# Minibinder design against an addiction module antitoxin from Coriobacteriia

Target sequence: MTSGAAKQLQSLDRKTLLLVSELIERLDGCENPCMLPNAKKLQGVKNGWRWRSGTYRVLGTVDGSRITIEVFKIGHRRDVYRGL

Starting binder sequence: HILVEQRSVRVGGETIQLRVVRDPRRRYPYRAVLSFFREVGGSQVLDRIVLIPKRSARSIAREVREALREFVPRNAELRRRALREFRRMLRRVQ

Predicted complex (target, then binder):
């Protein structure tokens, strides 16, 4: 786990910060983020994945070893999926 | 367990940060974290994070170059300065 990434997220609203920080910590402890129990593959999105944390969902892509996270303010499940 | 190098580049209202972490216990001992920020109403807002786990620091430089090309298509000054500064930084990691 890298505390440096958590520090860089300080300017985000607190809910988004906690979500992204939690995902980063899980990635540090996990060889394959797609195998995490909170991960789900997105239909219709190439290499698309969603990770759940409470009522929040983080959307991104996994292509080989590269993971791209699109940071969204997650308060409504419908809006999160539309951004993909 | 970690060597950490960090550098940020800002042009206009956009900022890119590269952080490199090393943990020899992992299958991919190096991890680059690119963070893309834009300024909104005087505050920095994080748009995108790119995580790049690699076996060697050399491979990080190529992936960083590709990510900058993909995610900074319109701000050529930012892309050029980020490439220059991050390449300099990554030589220190190697």
């Amino acid at each position: 786990m890298t505390s440096g990434a958590a520090k860089q997220l300080q300017s985000l609203d607190r809910k988004t910060l906690l979500l992204v920080s939690e995902l980063i910590e899980r990635l540090d402890g996990c060889e394959n983020p797609c195998m995490l129990p909170n991960a789900k593959k997105l239909q219709g999105v190439k290499n698309g994945w969603r990770w759940r944390s409470g009522t929040y969902r983080v959307l991104g892509t996994v292509d080989g070893s590269r993971i791209t996270i699109e940071v969204f303010k997650i308060g409504h499940r419908r809006d999160v999926y539309r951004g993909l | 367990h970690i060597l950490v190098e960090q550098r940020s580049v800002r042009v206009g209202g956009e900022t890119i940060q590269l952080r490199v972490v090393r943990d020899p216990r992992r299958r991919y001992p190096y991890r680059a974290v690119l963070s893309f920020f834009r300024e909104v109403g005087g505050s920095q807002v994080l748009d995108r994070i790119v995580l790049i786990p690699k076996r060697s620091a050399r491979s990080i430089a190529r992936e960083v170059r590709e990510a900058l090309r993909e995610f900074v298509p319109r701000n050529a000054e930012l892309r050029r300065r980020a490439l220059r500064e991050f390449r300099r930084m990554l030589r220190r990691v190697q």

None of these binders has been made or tested, and every structure and effect on binding described here is a computed prediction.

## Around target I24, F72 and R66

Trial 1 makes two swaps in the starting binder, V33→F and D47→L, and predicted affinity rises. V33 has no lasting contact, whereas the larger F33 reaches target I24. L47 keeps the backbone hydrogen bond that D47 makes to target V71, adds one to F72 and lies against the F72 side chain. Both swaps put nonpolar surface against nonpolar surface, so either could be responsible. This design becomes the current lead.

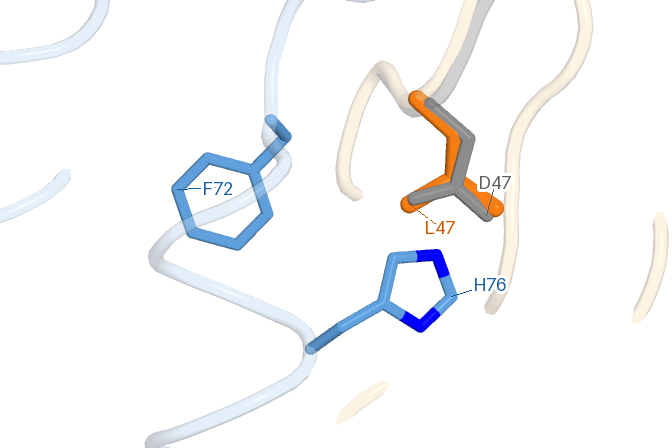
D47→L near target F72 and H76, with the old binder overlaid on the new pose, the old side chain gray, the new one orange and target residues blue. Each close-up shows one of several predicted models, with close polar atoms joined by dashes; the description keeps to bonds found in a majority of the models.

Trial 2 tries F71→H, with no real change in predicted affinity. In the binder's first helix, F71 rests against target T68, which the more polar histidine only grazes. Binder E63 gains a salt bridge to target R66. The phenylalanine contact seems dispensable, and the current lead stays.

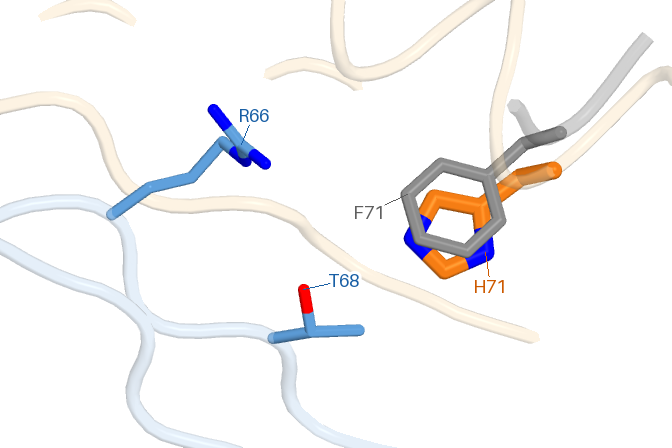
F71→H beside target R66 and T68.

In trial 3, R27→L and E70→Q leave predicted affinity about level. The binder's loop residue 27 gives up a salt bridge to target E31, and its helix residue 70 trades a salt bridge to target R66 for a hydrogen bond. Binder R48 picks up contact with target E70. Neither charge pair appears essential, perhaps because water competes for such partners. Neither swap is kept.

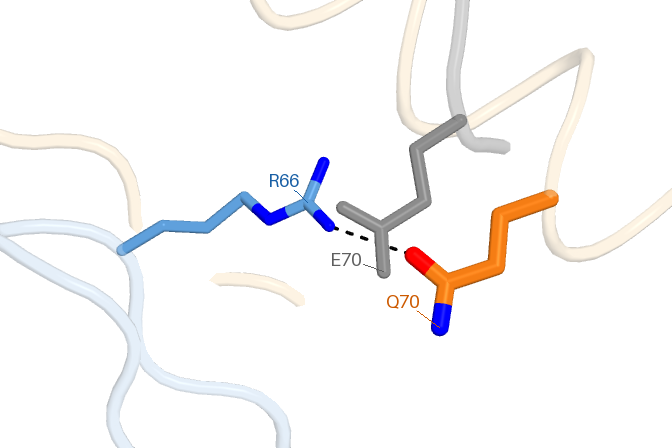
E70→Q with target R66.

Trial 4 combines V45→I with E66→Y, and predicted affinity goes up. On the binder's fourth strand, V45 already meets target F72, and the larger isoleucine also reaches L9. In the binder's helix, E66 brushes target R66, while Y66 holds no consistent contact. Binder R48 again settles against target E70. The added nonpolar contact could help, but the two swaps cannot be separated here. Both enter the current lead.

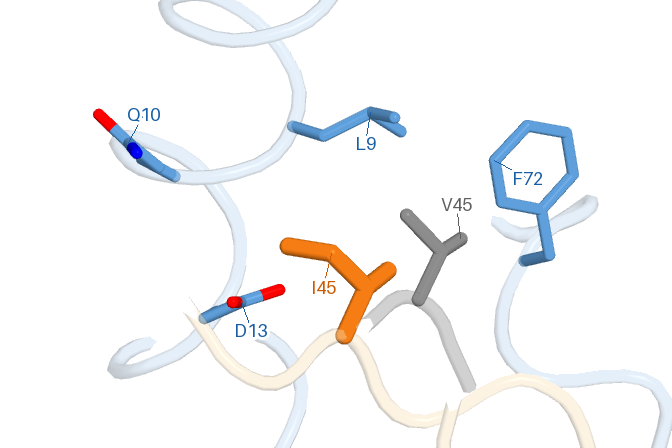
V45→I among target L9, Q10, D13 and F72.

## Along the binder's fourth strand and its neighbors

With P53→R alone, trial 5 raises predicted affinity. Proline rests against target S65 but has no backbone NH to donate. Arginine makes a backbone-to-backbone hydrogen bond with S65 and also bonds to the backbone of target C30 and E31, in the loop after the D28 helix. Binder F33 gains contact with D28 as well. A long side chain rich in hydrogen bond donors probably suits the loop's carbonyl oxygens. R53 is carried forward.

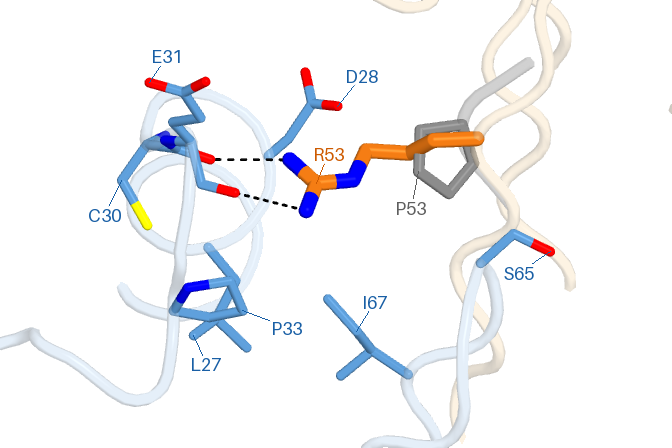
P53→R with target L27, D28, C30, E31, P33, S65 and I67.

Trial 6 reverses an earlier swap with I45→V, and predicted affinity holds about steady. Valine loses the isoleucine's contact with target F72, and binder R48 loses its packing against target E70. Isoleucine therefore seems to add little in this setting, which casts doubt on it as the source of the gain in trial 4. The current lead keeps I45.

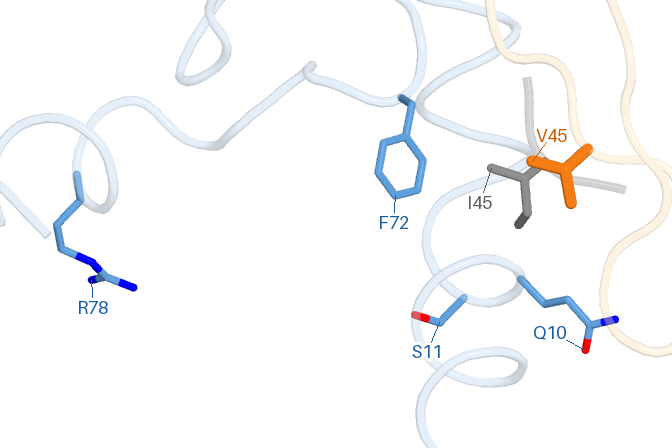
I45→V near target Q10, S11, F72 and R78.

Predicted affinity falls in trial 7, which brings together R26→Q, L47→R and E70→G. Q26 lacks the arginine's hydrogen bond to the backbone of target D28. R47 stays bonded to target V71 but loses both the backbone bond and the side-chain contact with F72. G70 drops the salt bridge to target R66, which binder E63 takes up. The loss at F72 undoes part of trial 1 and is a plausible cause, though glycine may also weaken the binder's helix. The swaps are discarded.

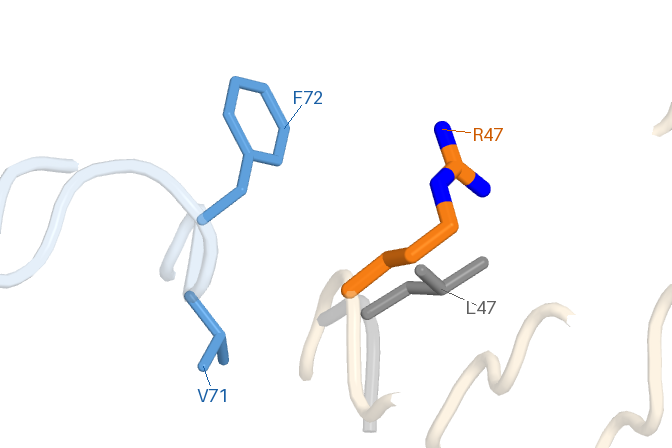
L47→R beside target V71 and F72.

Trial 8 introduces H1→S, V40→M and F71→H, and predicted affinity climbs. Binder residue 1 makes no lasting contact in either form, and residue 71 remains marginal at target T68. On the third strand, M40 reaches target F72, which the shorter valine does not. Elsewhere, binder I52 meets target R66, and E63 replaces binder E70 as that arginine's salt bridge partner. Binder R53 leans on target D28 but loses its backbone bond to S65. Since F71→H is neutral alone, methionine is the likeliest contributor, although it is not isolated. All three swaps join the current lead.

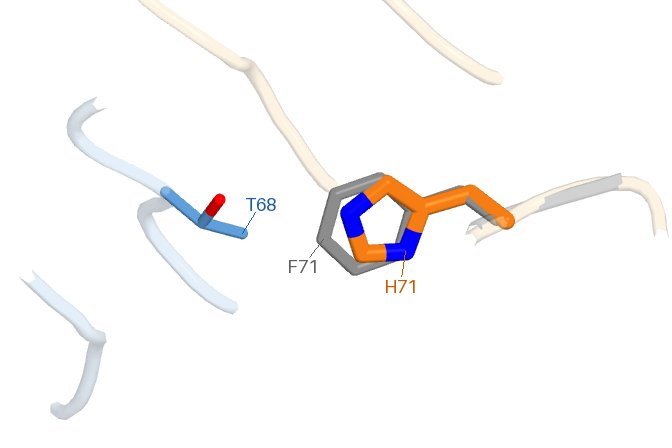
F71→H beside target T68, with the old binder overlaid on the new pose.

Trial 9 applies R26→E, R31→N and I49→W, and predicted affinity falls steeply. The complex cannot be modelled reliably, so only the old contacts offer clues. Binder R26 skims target D28 and G29, and R31 forms a salt bridge with D28. Binder I49 sits between target I24 and V71 while its backbone pairs with I69. Tryptophan may be too bulky there, and the other swaps remove positive charge near an acidic residue. The current lead is unchanged.

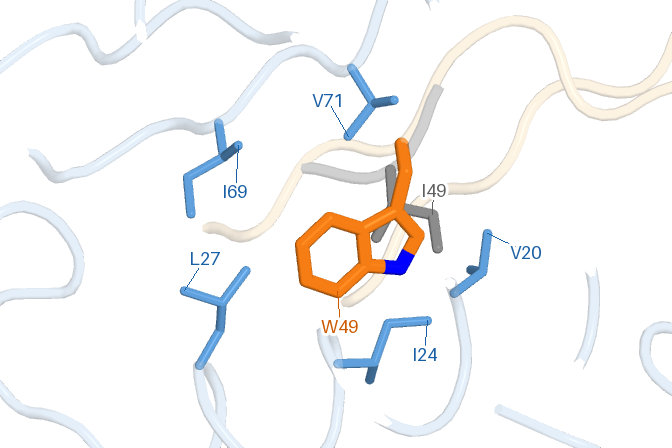
I49→W with target V20, I24, L27, I69 and V71.

After Q6→R, L47→F and V50→M in trial 10, predicted affinity is lower. Binder residue 6 has no regular contact before or after. F47 still lies against target F72 but loses the backbone bond to it, and M50 adds target R66 to the valine's contact with T68. Binder I49 moves from target V71 to I69, and R53 no longer rests on D28. New contacts from binder R19 to target E25 and binder L46 to target L17 do not make up the difference. The larger side chains may disturb the strand's fit, and the swaps are dropped.

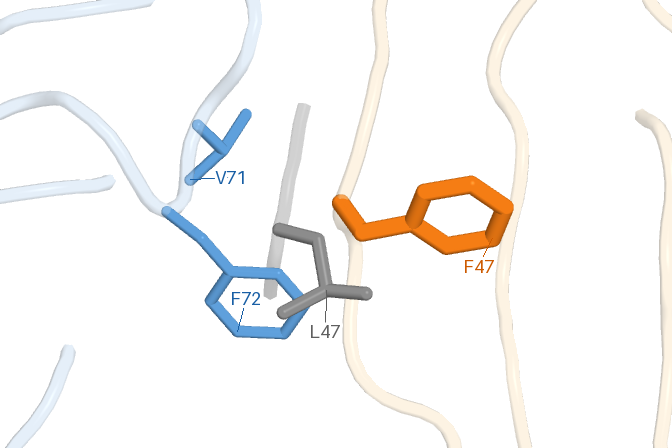
L47→F next to target V71 and F72.

## The target surface around L27 and D28

Trial 11 makes S8→E, R31→E and L51→H. Predicted affinity falls sharply, and no dependable binding arrangement emerges. Binder S8 has no lasting contact to lose, but E31 puts a negative charge where arginine pairs with target D28. Binder L51 nestles against target L27, D28 and I67 and bonds to the I67 backbone, a largely nonpolar site that probably suits histidine poorly. Either problem could account for the result, and nothing is kept.

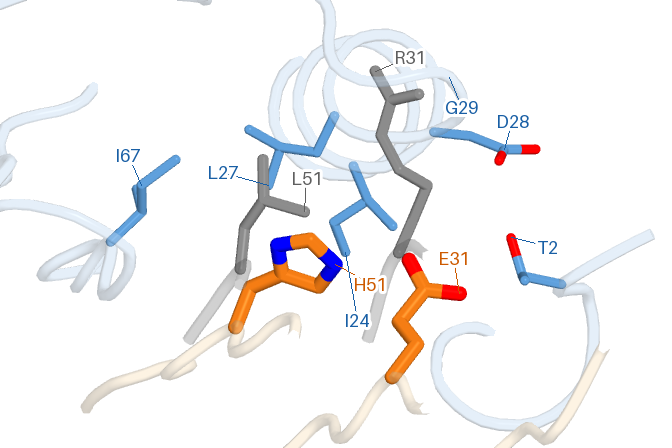
L51→H and R31→E with target I24, L27, D28, G29 and I67.

A large fall in predicted affinity follows M40→R, L51→M and E63→K in trial 12. R40 loses the methionine's contact with target F72. M51 keeps the backbone bond to target I67, but its side chain leaves I67 and meets I24. K63 gives up both packing and a salt bridge at target R66, whose charge it now shares, though binder E70 resumes that pairing. Binder I52 also loses R66, and R53 loosens its hold on target L27 and D28 while regaining S65. With losses so widespread, no one swap can be blamed. The current lead stands.

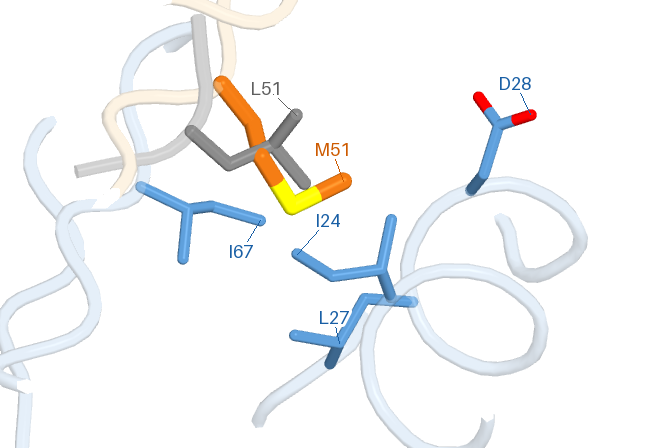
L51→M among target I24, L27, D28 and I67.

Trial 13 pairs L46→A with R53→K, and predicted affinity falls a long way. Alanine is too short to keep the leucine's contact with target V71. K53 retains backbone bonds to target L27, D28 and C30 and bonds to S65, but lacks the arginine's bond to E31. The binder sits differently, with I45 and L47 both losing target F72. Because lysine preserves much of the arginine's role, the missing leucine may matter considerably, though neither swap is tested alone. Both are set aside.

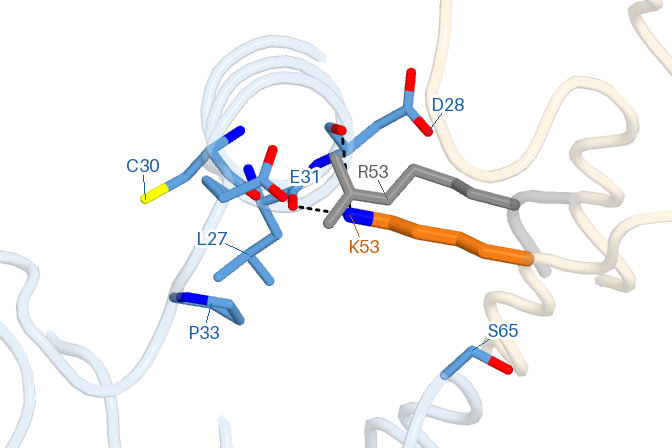
R53→K with target L27, D28, C30, E31, P33 and S65.

In trial 14, R27→P, I49→L and L51→P send predicted affinity far down, leaving no trustworthy model of the complex. Binder R27 has only a glancing contact with target E31. L49 stays nonpolar but changes the shape presented to target I24 and V71. P51 cannot donate a backbone hydrogen bond where leucine pairs with target I67, making a disrupted strand the most natural inference. None of these swaps is retained.

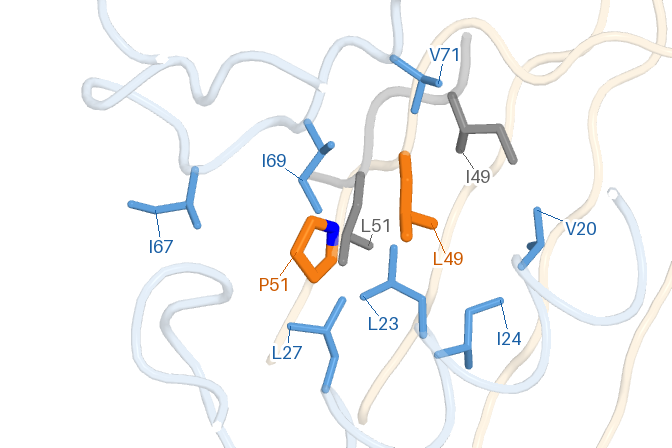
I49→L and L51→P with target V20, I24, L27, I67, I69 and V71.

Trial 15 tests R26→H, F33→V and R53→V, and predicted affinity is much lower. Binder residue 26 remains peripheral at target D28. V33 only brushes target I24, whereas phenylalanine covers I24 and D28. V53 bonds to target S65 through its backbone but cannot replace the arginine's bonds to L27, D28, C30 and E31. The binder repositions, with I49 reaching target V20 and both I45 and L47 leaving F72. Shrinking residues 33 and 53 probably weakens the grip on the target helix. The current lead remains.

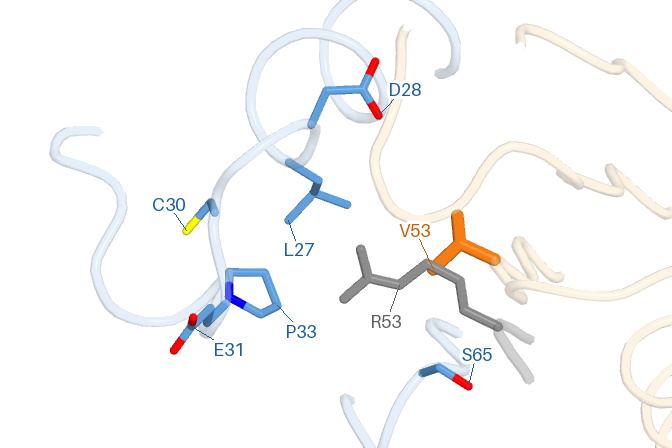
R53→V near target L27, D28, C30, E31, P33 and S65.

Predicted affinity falls heavily with R48→S and R53→D in trial 16. S48 loses the arginine's packing against target T68 and E70 and its salt bridge to E70. D53 keeps only a backbone bond to target S65, and its negative charge is likely a poor match for the nearby carbonyls and acidic side chains. As the binder moves, R31 trades its salt bridge to target D28 for bonds to the L27 and C30 backbone, and binder S1 bonds to D28. Binder L51 and I52 also lose contacts. The pair is not kept.

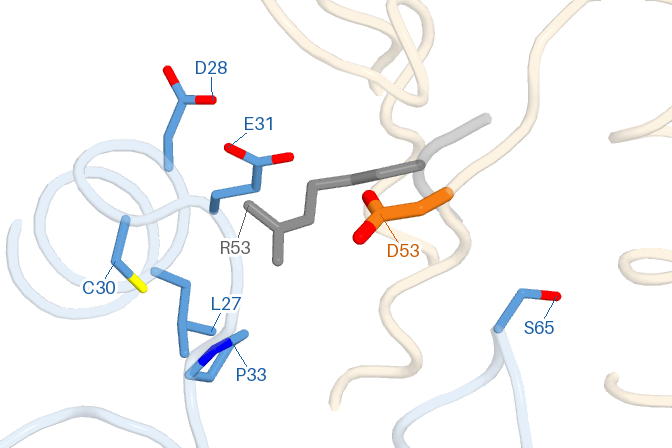
R53→D with target L27, D28, C30, E31, P33 and S65.

Trial 17 makes R31→K and Y66→Q, and predicted affinity falls markedly. K31 preserves the salt bridge to target D28 and lies against it, while Q66 meets target R66 more fully than tyrosine does. Binder L51 and R53 lose their packing against D28, although R53 regains target S65 and binder E70 pairs with target R66. These modest changes do not explain so large a fall, and the swaps are left out.

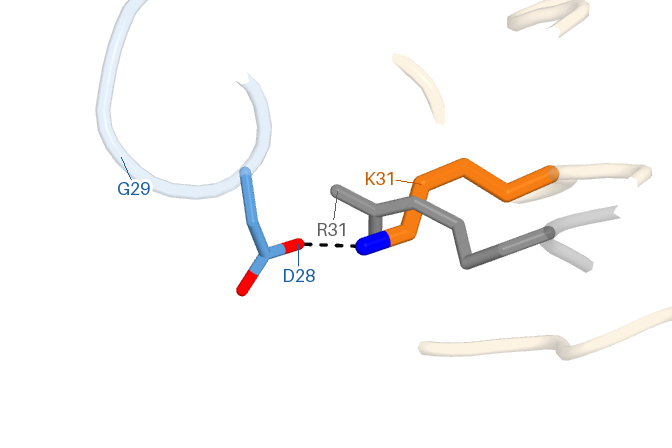
R31→K beside target D28 and G29.

## What this target wants from a binder

The best design overall comes from trial 8, with a confidently modelled interface and predicted affinity far above that of the starting binder. Its sequence is: SILVEQRSVRVGGETIQLRVVRDPRRRYPYRAFLSFFREMGGSQILLRIVLIRKRSARSIAREVRYALREHVPRNAELRRRALREFRRMLRRVQ

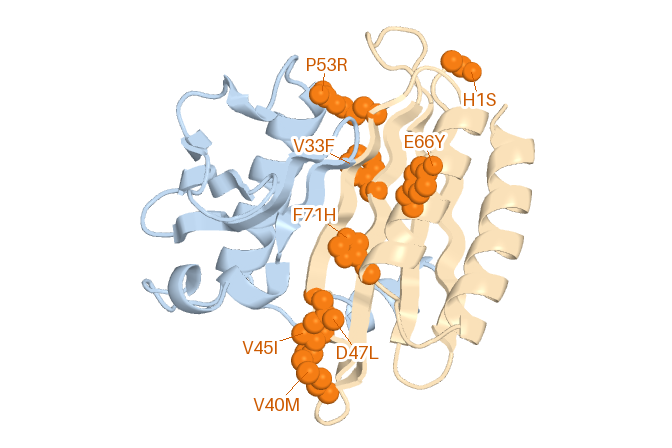
The whole final complex, with the target pale blue, the binder pale orange and side chains that differ from the start shown as orange spheres.

The predictions favor a binder strand whose backbone pairs with the target, through L51 to I67, I49 to I69, and L47 to V71 and F72. They favor medium-sized nonpolar side chains at binder positions 46, 47, 49 and 51, with F33 covering target I24 and M40 reaching target F72.

Around that core, the predictions favor long, positive side chains on the binder. R53, bonding to the target backbone at L27, D28, C30 and E31, has the clearest support because it helps as a lone swap. Binder R31 pairs with target D28 and binder R48 with target E70, while the acidic binder E63 complements target R66. Binder positions 27, 45, 70 and 71 tolerate at least some substitutions.

The predictions argue against proline in the paired stretch of strand, bulky aromatics at 47 or 49, smaller side chains at 33 or 46, and negative charge at 31 or 53. Even designs with lysine at 31 or 53 fare much worse. All of these warnings come from combined swaps, so each individual attribution remains an inference.